Tuning a minibinder against a globin domain-containing protein

The target is a globin domain-containing protein from Lentisphaera araneosa.

Target sequence: MNEIDFNKLFNDSYEYIQNHSDEFYDCFYQHFIESSPKIGEKFTGVNLENQKLMLQQAISHTIGFFVTKTASPYILNIAKQHQNLGVSDEMYELFMTSLIFTLEKQYPHYTAECGLAWRIFMSPALELMKHINDV

Starting minibinder: MKMSLVEFVKFLLELAIETFLPEKFREYYRKLLKKVEEGSKNKKPKDLAREIKEEVKKGKRSKDFNENLREVLEIEKKNPNATATIDRR

Structure prediction before any mutation:
């Protein structure tokens, strides 16, 4: 493989997720909630169907931040809510790990470069959220 | 637009500098960008990649951006002729 098209890698895998969203997000949340007792505690009593919809929206805004270099009001509000809830850098890292794990498990064309595409596209928003109070 | 992997490392460093981060994190990536720019003029890509990989291992400024850099440099090690494309639009 001599050319790595990160947009294609991301877009094809994202399209796969959108076409298999229930299975993808069920697996994602199972892995994410089980990855840490602190995360599991934050999801006690939470309606996971609502969480699937919110995550789909969050991913869209995260991609938007990568493209526009401008944090939406949505991302800024989420970042502040997470700080108030005590969401740690480790929890953001486990979020990415669970996302990549699920993609690797379910996306038939997954490659290491596909996982890297997601990390590149998501990293600006995740870093902003981790450091929102330093603005 | 197709980039060499070294050019793609420069893209990722510019992304880190443009992204909202604490100023001391951005200063770290600016210093690293200068090192890549100077090294690209007078070092083989493999030697430059090794040096940057060592700097990234030591840097604890941003796990996300440092991991991105580390993974690109592993690709360069395994396939030094690989090119990358990414469009931010």
């Amino acid at each position: 493989m001599n050319e790595i098209d990160f947009n294609k890698l991301f877009n094809d895998s994202y399209e796969y997720i959108q076409n298999h969203s229930d299975e993808f997000y069920d697996c994602f949340y199972q892995h994410f909630i089980e990855s840490s007792p602190k995360i599991g505690e934050k999801f006690t009593g939470v309606n996971l169907e609502n969480q699937k919809l919110m995550l789909q929206q969050a991913i869209s805004h995260t991609i938007g931040f990568f493209v526009t270099k401008t944090a939406s009001p949505y991302i800024l509000n989420i970042a502040k809510q997470h700080q108030n809830l005590g969401v740690s850098d480790e929890m953001y890292e486990l979020f990415m790990t669970s996302l990549i794990f699920t993609l690797e498990k379910q996306y038939p064309h997954y490659t290491a470069e596909c996982g890297l595409a997601w990390r590149i596209f998501m990293s600006p928003a995740l870093e902003l959220m981790k450091h929102i109070n330093d603005v | 637009m197709k980039m060499s992997l070294v050019e793609f490392v420069k893209f990722l460093l510019e992304l880190a500098i443009e992204t909202f981060l604490p100023e001391k994190f951005r200063e770290y990536y600016r210093k690293l960008l200068k090192k890549v720019e100077e090294g690209s003029k007078n070092k083989k890509p493999k030697d430059l990649a090794r040096e940057i990989k060592e700097e990234v291992k030591k840097g604890k400024r941003s796990k996300d951006f440092n991991e991105n850099l580390r993974e690109v440099l592993e690709i360069e090690k395994k396939n030094p002729n690989a090119t990358a494309t990414i469009d931010r639009r």

No binding measurements enter this account; every structure and every effect is a prediction.

The first variant, A82G+R88F, is far inferior to the starting design by the score. Binder A82 originally grazes the target's first few residues, while R88 lies against target F66 and K69 and hydrogen-bonds to the F66 backbone. Phenylalanine cannot make that bond with its side chain, and glycine adds flexibility to a loop. Either could matter, but the variant has no reliable bound structure to consult.

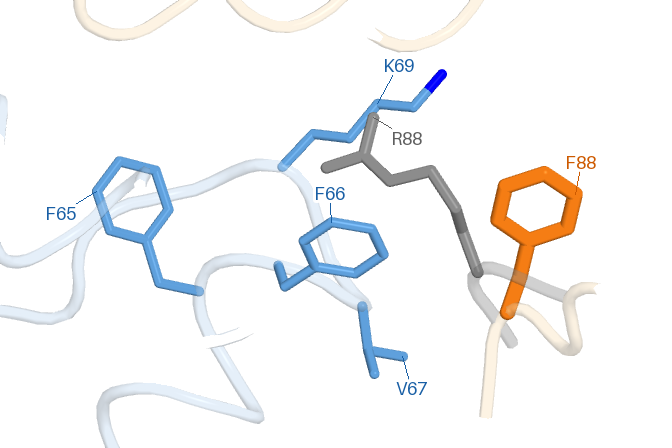
R88F near target F66, V67 and K69, with the old side chain in gray, the new one in orange and target residues in blue. Here and below, any dashes link polar atoms that lie close in one sampled model; the text follows the consensus of the predictions, so the two can differ.

A82L+T83K is predicted to strengthen binding and becomes the template. Leucine reaches further than alanine, turning a glancing contact into packing against target N2, E3 and I4. Next door, on the binder's second strand, K83 gives up threonine's extra hydrogen bond to the N2 backbone but keeps the backbone pairing with N2 and I4. Better coverage of the target's N-terminus is a plausible source of the gain.

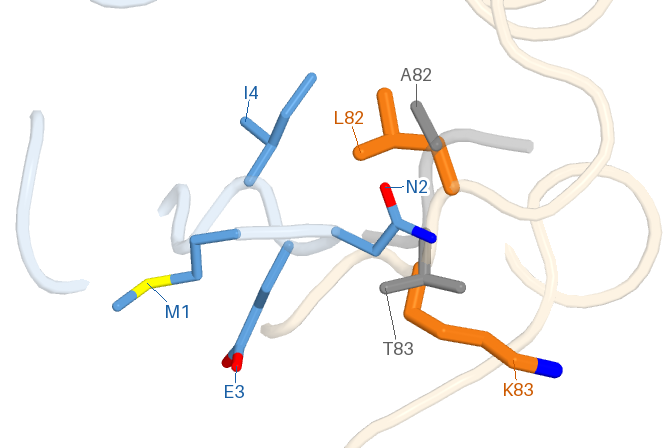
A82L and T83K beside target N2, E3 and I4.

S62R+K83A is expected to reduce affinity sharply. In the template, the binder's loop residue S62 hydrogen-bonds to target E127, and K83 pairs with the target's strand. Arginine might seem a natural partner for a glutamate, but it is much longer than serine, and target K130 is nearby. With no dependable placement of the binder, crowding or repulsion there remains a guess.

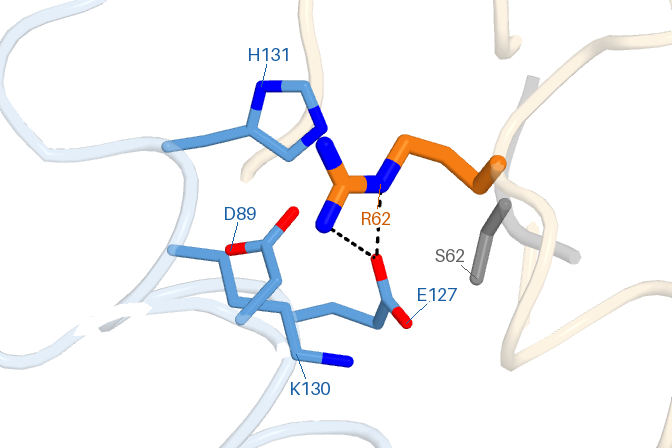
S62R with target E127, K130 and H131.

The next variant, K2Y+F65Q, is computed to be highly unfavorable. Binder K2 forms a salt bridge with target E3, and binder F65, on the fourth helix, rests against target S123. The replacements remove a complementary charge and swap a hydrophobic ring for a polar amide. The complex becomes too uncertain to tell which change matters more.

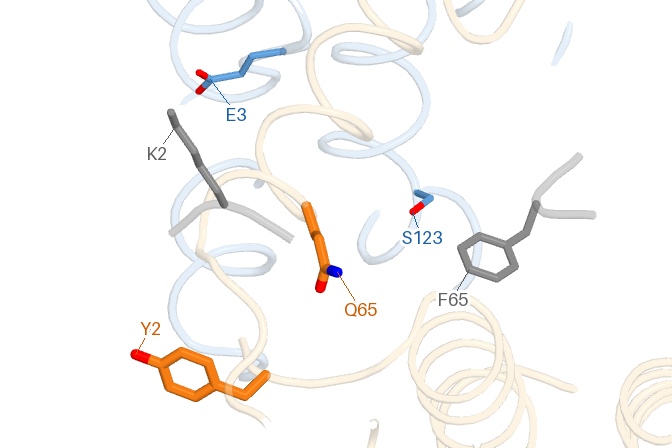
K2Y and F65Q laid onto the earlier design's pose, with target E3 and S123.

E71K+I86Y is predicted to be strongly deleterious, again without a trustworthy complex. Binder E71 touches target L116 and pairs with R119, so a lysine there would face a like charge. Binder I86 sits against target F66 and F121, where a tyrosine may be too bulky.

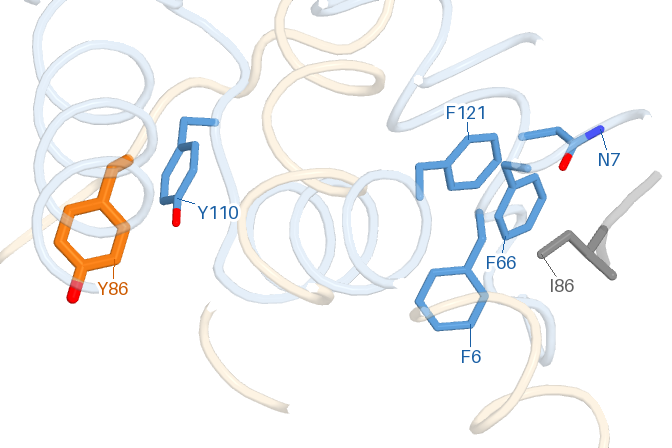
I86Y laid onto the earlier design's pose, among target F6, F66 and F121.

With F11H+N81I, predicted binding weakens greatly. F11, on the binder's first helix, meets target F66, while loop residue N81 only brushes target N2. Histidine is a more polar partner for that phenylalanine, and a branched isoleucine may restrict the loop. These are inferences from the template, since the variant's binding mode is unresolved.

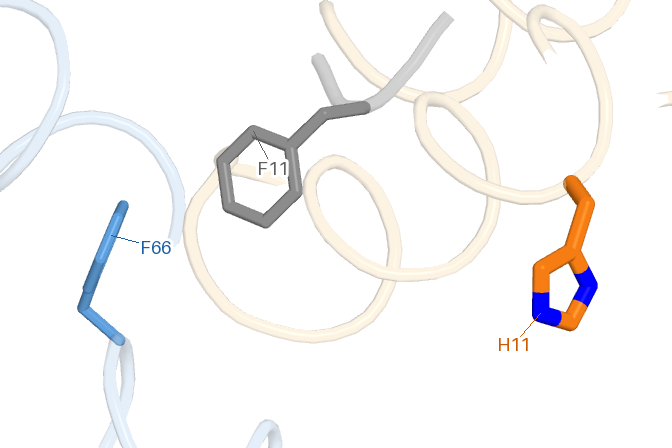
F11H laid onto the earlier design's pose, next to target F66.

L15I+S62H also comes out far inferior by the score, with no convincing bound arrangement. Binder L15 spans target F66, K69 and P124. Isoleucine is just as hydrophobic, but it branches closer to the backbone and suits a helix less well. Histidine, meanwhile, is another large substitute for the serine that bonds to target E127.

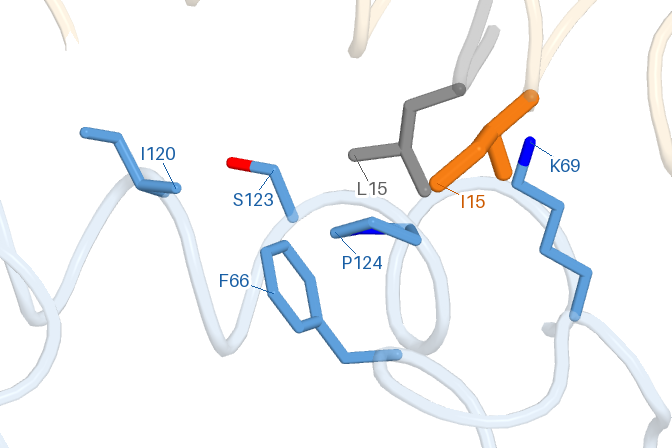
L15I amid target F66, K69 and P124.

N81G+D87S is computed to be favorable, and both replacements join the template. Binder residue 81 still only skims target N2, and residue 87 keeps its backbone hydrogen bond to target N7. Elsewhere, binder R88 moves against target K69 as L15 leaves it. The contacts do not explain the gain, though glycine might ease the turn leading into the strand.

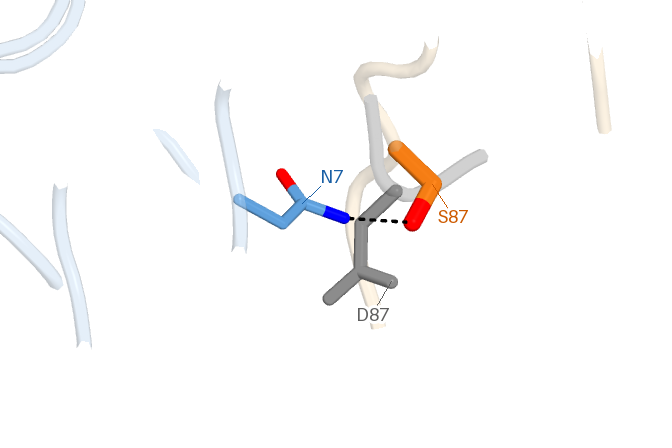
D87S beside target N7.

L21A+F65L is expected to reduce affinity by a wide margin. The binder's loop residue L21 lies on target L128 and I132, whereas alanine is too short and merely grazes E127 and H131. At binder position 65, contact shifts from target S123 to E127, and the first helix loses several of its own contacts. Shrinking two hydrophobic side chains seems to unsettle the wider fit.

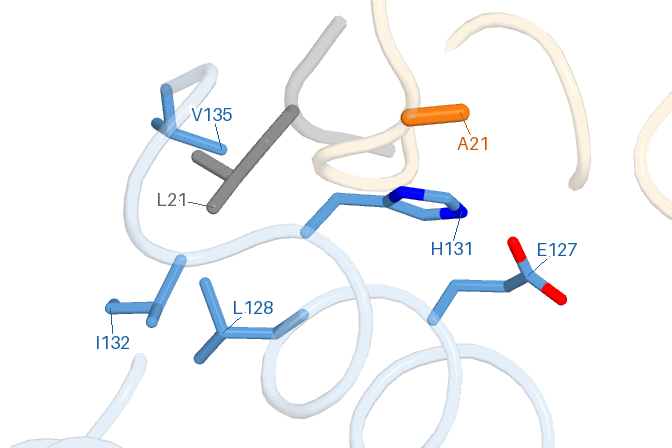
L21A near target E127, L128, H131 and I132.

L21Y+K77I is predicted to be beneficial and is carried forward. Tyrosine covers the same target residues as leucine, L128 and I132, with a broader surface. Binder P22 shifts from target H131 to V135, and L15 regains target K69. Binder position 77 has no lasting contact with the target before or after, so the ring is the more visible explanation, although I77 could help indirectly.

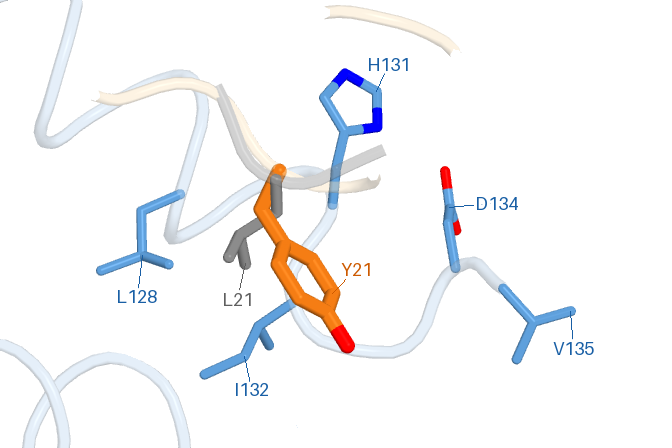
L21Y with target L128, H131, I132 and V135.

K2R+T85Q is predicted to be neutral, and the template stays as it is. Arginine preserves the salt bridge to target E3. On the binder's second strand, Q85 keeps the backbone pairing with target I4 and F6 and adds a hydrogen bond to D5. That bond brings no evident net gain, perhaps because water already satisfies such groups well.

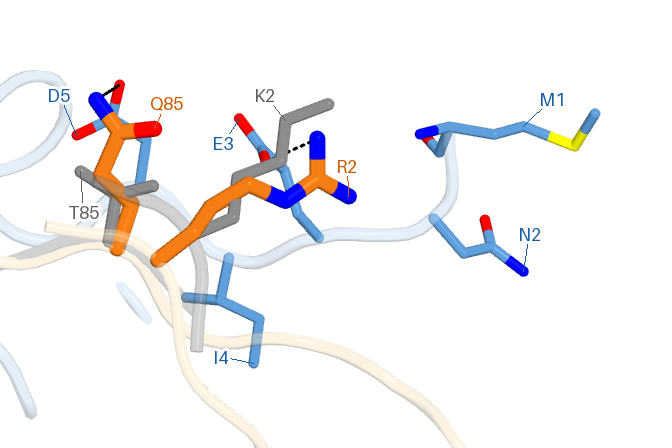
K2R and T85Q along target E3, I4 and D5.

F11Y+E18P is predicted to weaken binding. Binder Y11 still meets target F66 and now reaches K69, but P18 lacks the glutamate's contact with K69. Its binder neighbor T19 slips from target K69 and P124 toward L128. Proline has no backbone NH to donate within a helix, so a distorted first helix is a reasonable suspicion.

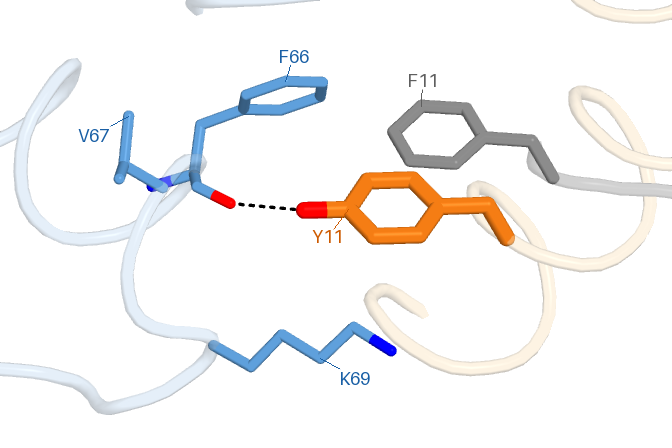
F11Y next to target F66, V67 and K69.

L15A+E18A is inferior to the template by the score. Both alanines still touch target K69, but binder position 15 no longer reaches F66 or P124, and binder F65 loses target S123. Alanine generally favors helices, so the missing leucine surface is a likelier cause than damage to the helix itself.

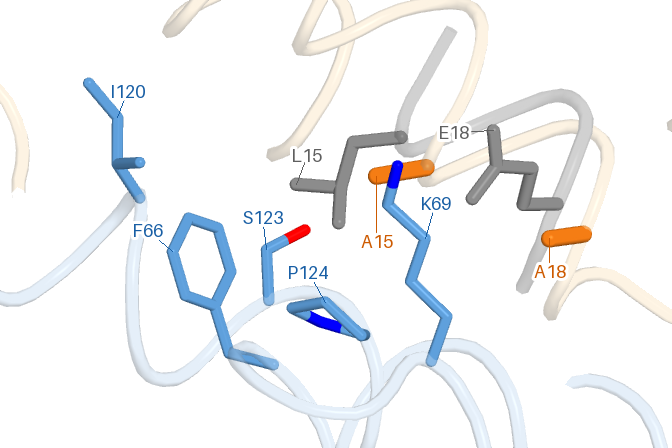
L15A and E18A facing target F66, K69 and P124.

F11M+I86T leaves predicted affinity about the same and is not kept. Methionine at binder position 11 drops the contact with target F66. Threonine at 86 withdraws from target F6, F66 and F121 and only brushes N7. New hydrogen bonds, from binder N68 to the target's R119 backbone and from binder T85 to target E3, may compensate. Evidently the prediction can tolerate losing some hydrophobic contacts.

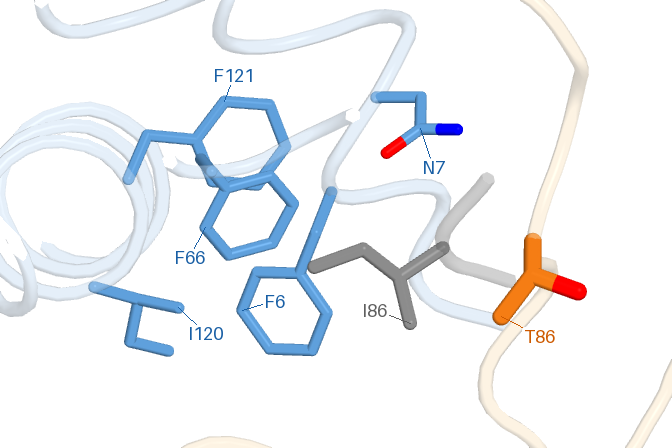
I86T near target F6, N7, F66 and F121.

E71V+T85V is expected to enhance affinity, giving a new template. Binder V71 stays against target L116 but forfeits the salt bridge to R119, which is therefore dispensable in this setting. V85 retains the backbone pairing with target I4 and F6, and its contact extends from D5 to E3 as well. Valine favors strands and suits nonpolar neighbors, so either replacement could contribute.

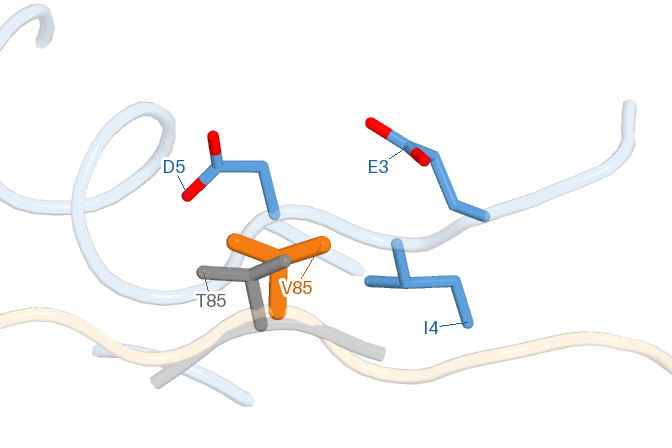
T85V alongside target E3, I4 and D5.

F20Y+S62L is computed to be very unfavorable. In the binder's loop, Y20 adds target P124 to its contact with E127. L62 lies against target E127 and H131 but cannot supply serine's hydrogen bond. Binder D64 now approaches the like-charged E127, while binder F65 and N68 lose their packing with target S123 and L116. The fourth helix appears to sit less well.

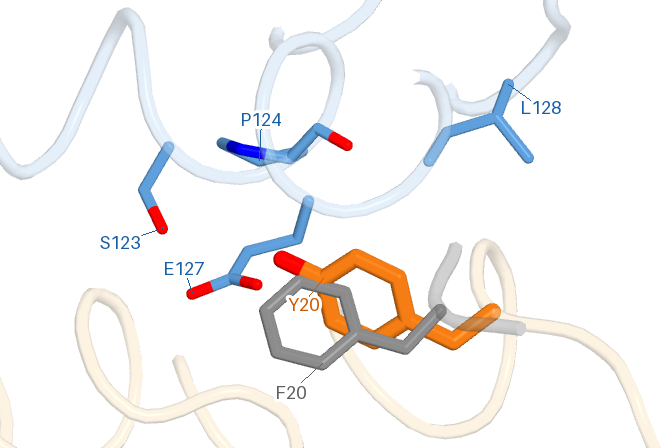
F20Y near target P124, E127 and L128.

For F65T+S87H, the predicted effect is severely deleterious, and the binder cannot be placed with any certainty. Threonine removes the binder ring that meets target S123 and is a poor helix former. Histidine adds bulk where binder S87 makes a backbone hydrogen bond to target N7. All three variants that replace binder F65 fare badly, which casts suspicion on that change without isolating it.

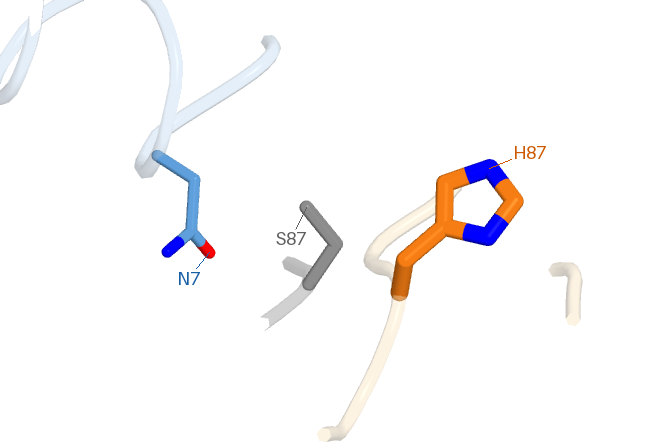
S87H laid onto the earlier design's pose, beside target N7.

K2W+F20Y is predicted to weaken binding. Binder W2 trades the salt bridge with target E3 for packing against E3 and I4, and Y20 touches target E127 and H131. Along the first helix, binder F8, F11 and L15 lose target I120, F66 and K69 respectively. As in the other F20Y variant, binder D64 ends up near target E127, so the tyrosine may encourage that clash of charges.

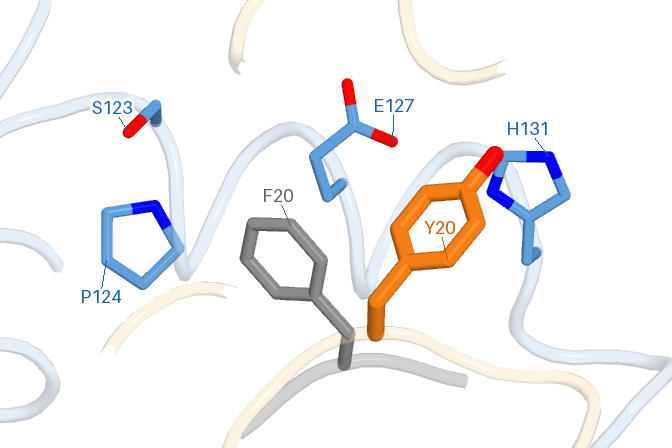
F20Y with target P124, E127 and H131.

The best design overall is the template carrying L21Y+E71V+K77I+N81G+A82L+T83K+T85V+D87S. It is far superior to the start by the score, and its interface is predicted with confidence.

Final sequence: MKMSLVEFVKFLLELAIETFYPEKFREYYRKLLKKVEEGSKNKKPKDLAREIKEEVKKGKRSKDFNENLRVVLEIEIKNPGLKAVISRR

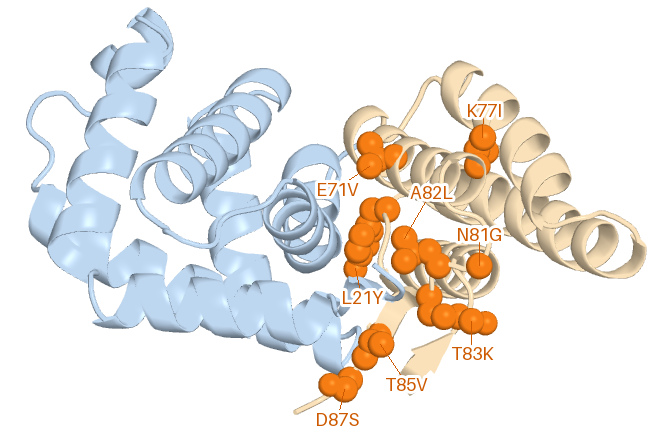
The whole final complex, with the target in pale blue, the binder in pale orange and the side chains that differ from the start as orange spheres.

Because replacements come in pairs, preferences at single positions remain inferences. At the target's N-terminus, the predictions favor a binder strand whose backbone pairs with N2, I4 and F6 through positions 83 and 85. Leucine at binder position 82 and valine at 85 cover this stretch, serine at 87 continues the backbone bonding to target N7, and lysine or arginine at 2 answers target E3.

On the target's helices, the predictions favor hydrophobic partners: binder F8 and L12 for target I120, L15 for F66 and P124, F65 for S123, V71 for L116, and a large side chain such as Y21 for L128 and H131. Binder F11 and I86 also meet target F66, but can give way together to methionine and threonine at little predicted cost. Target E127 appears best served by a small hydrogen-bonding serine at binder position 62.

The predictions argue against enlarging binder S62, replacing binder F65, or trimming positions 15 and 21 to alanine. Aromatics at 2, tyrosine at 20, proline at 18 and a positive charge facing target R119 likewise appear only in inferior variants.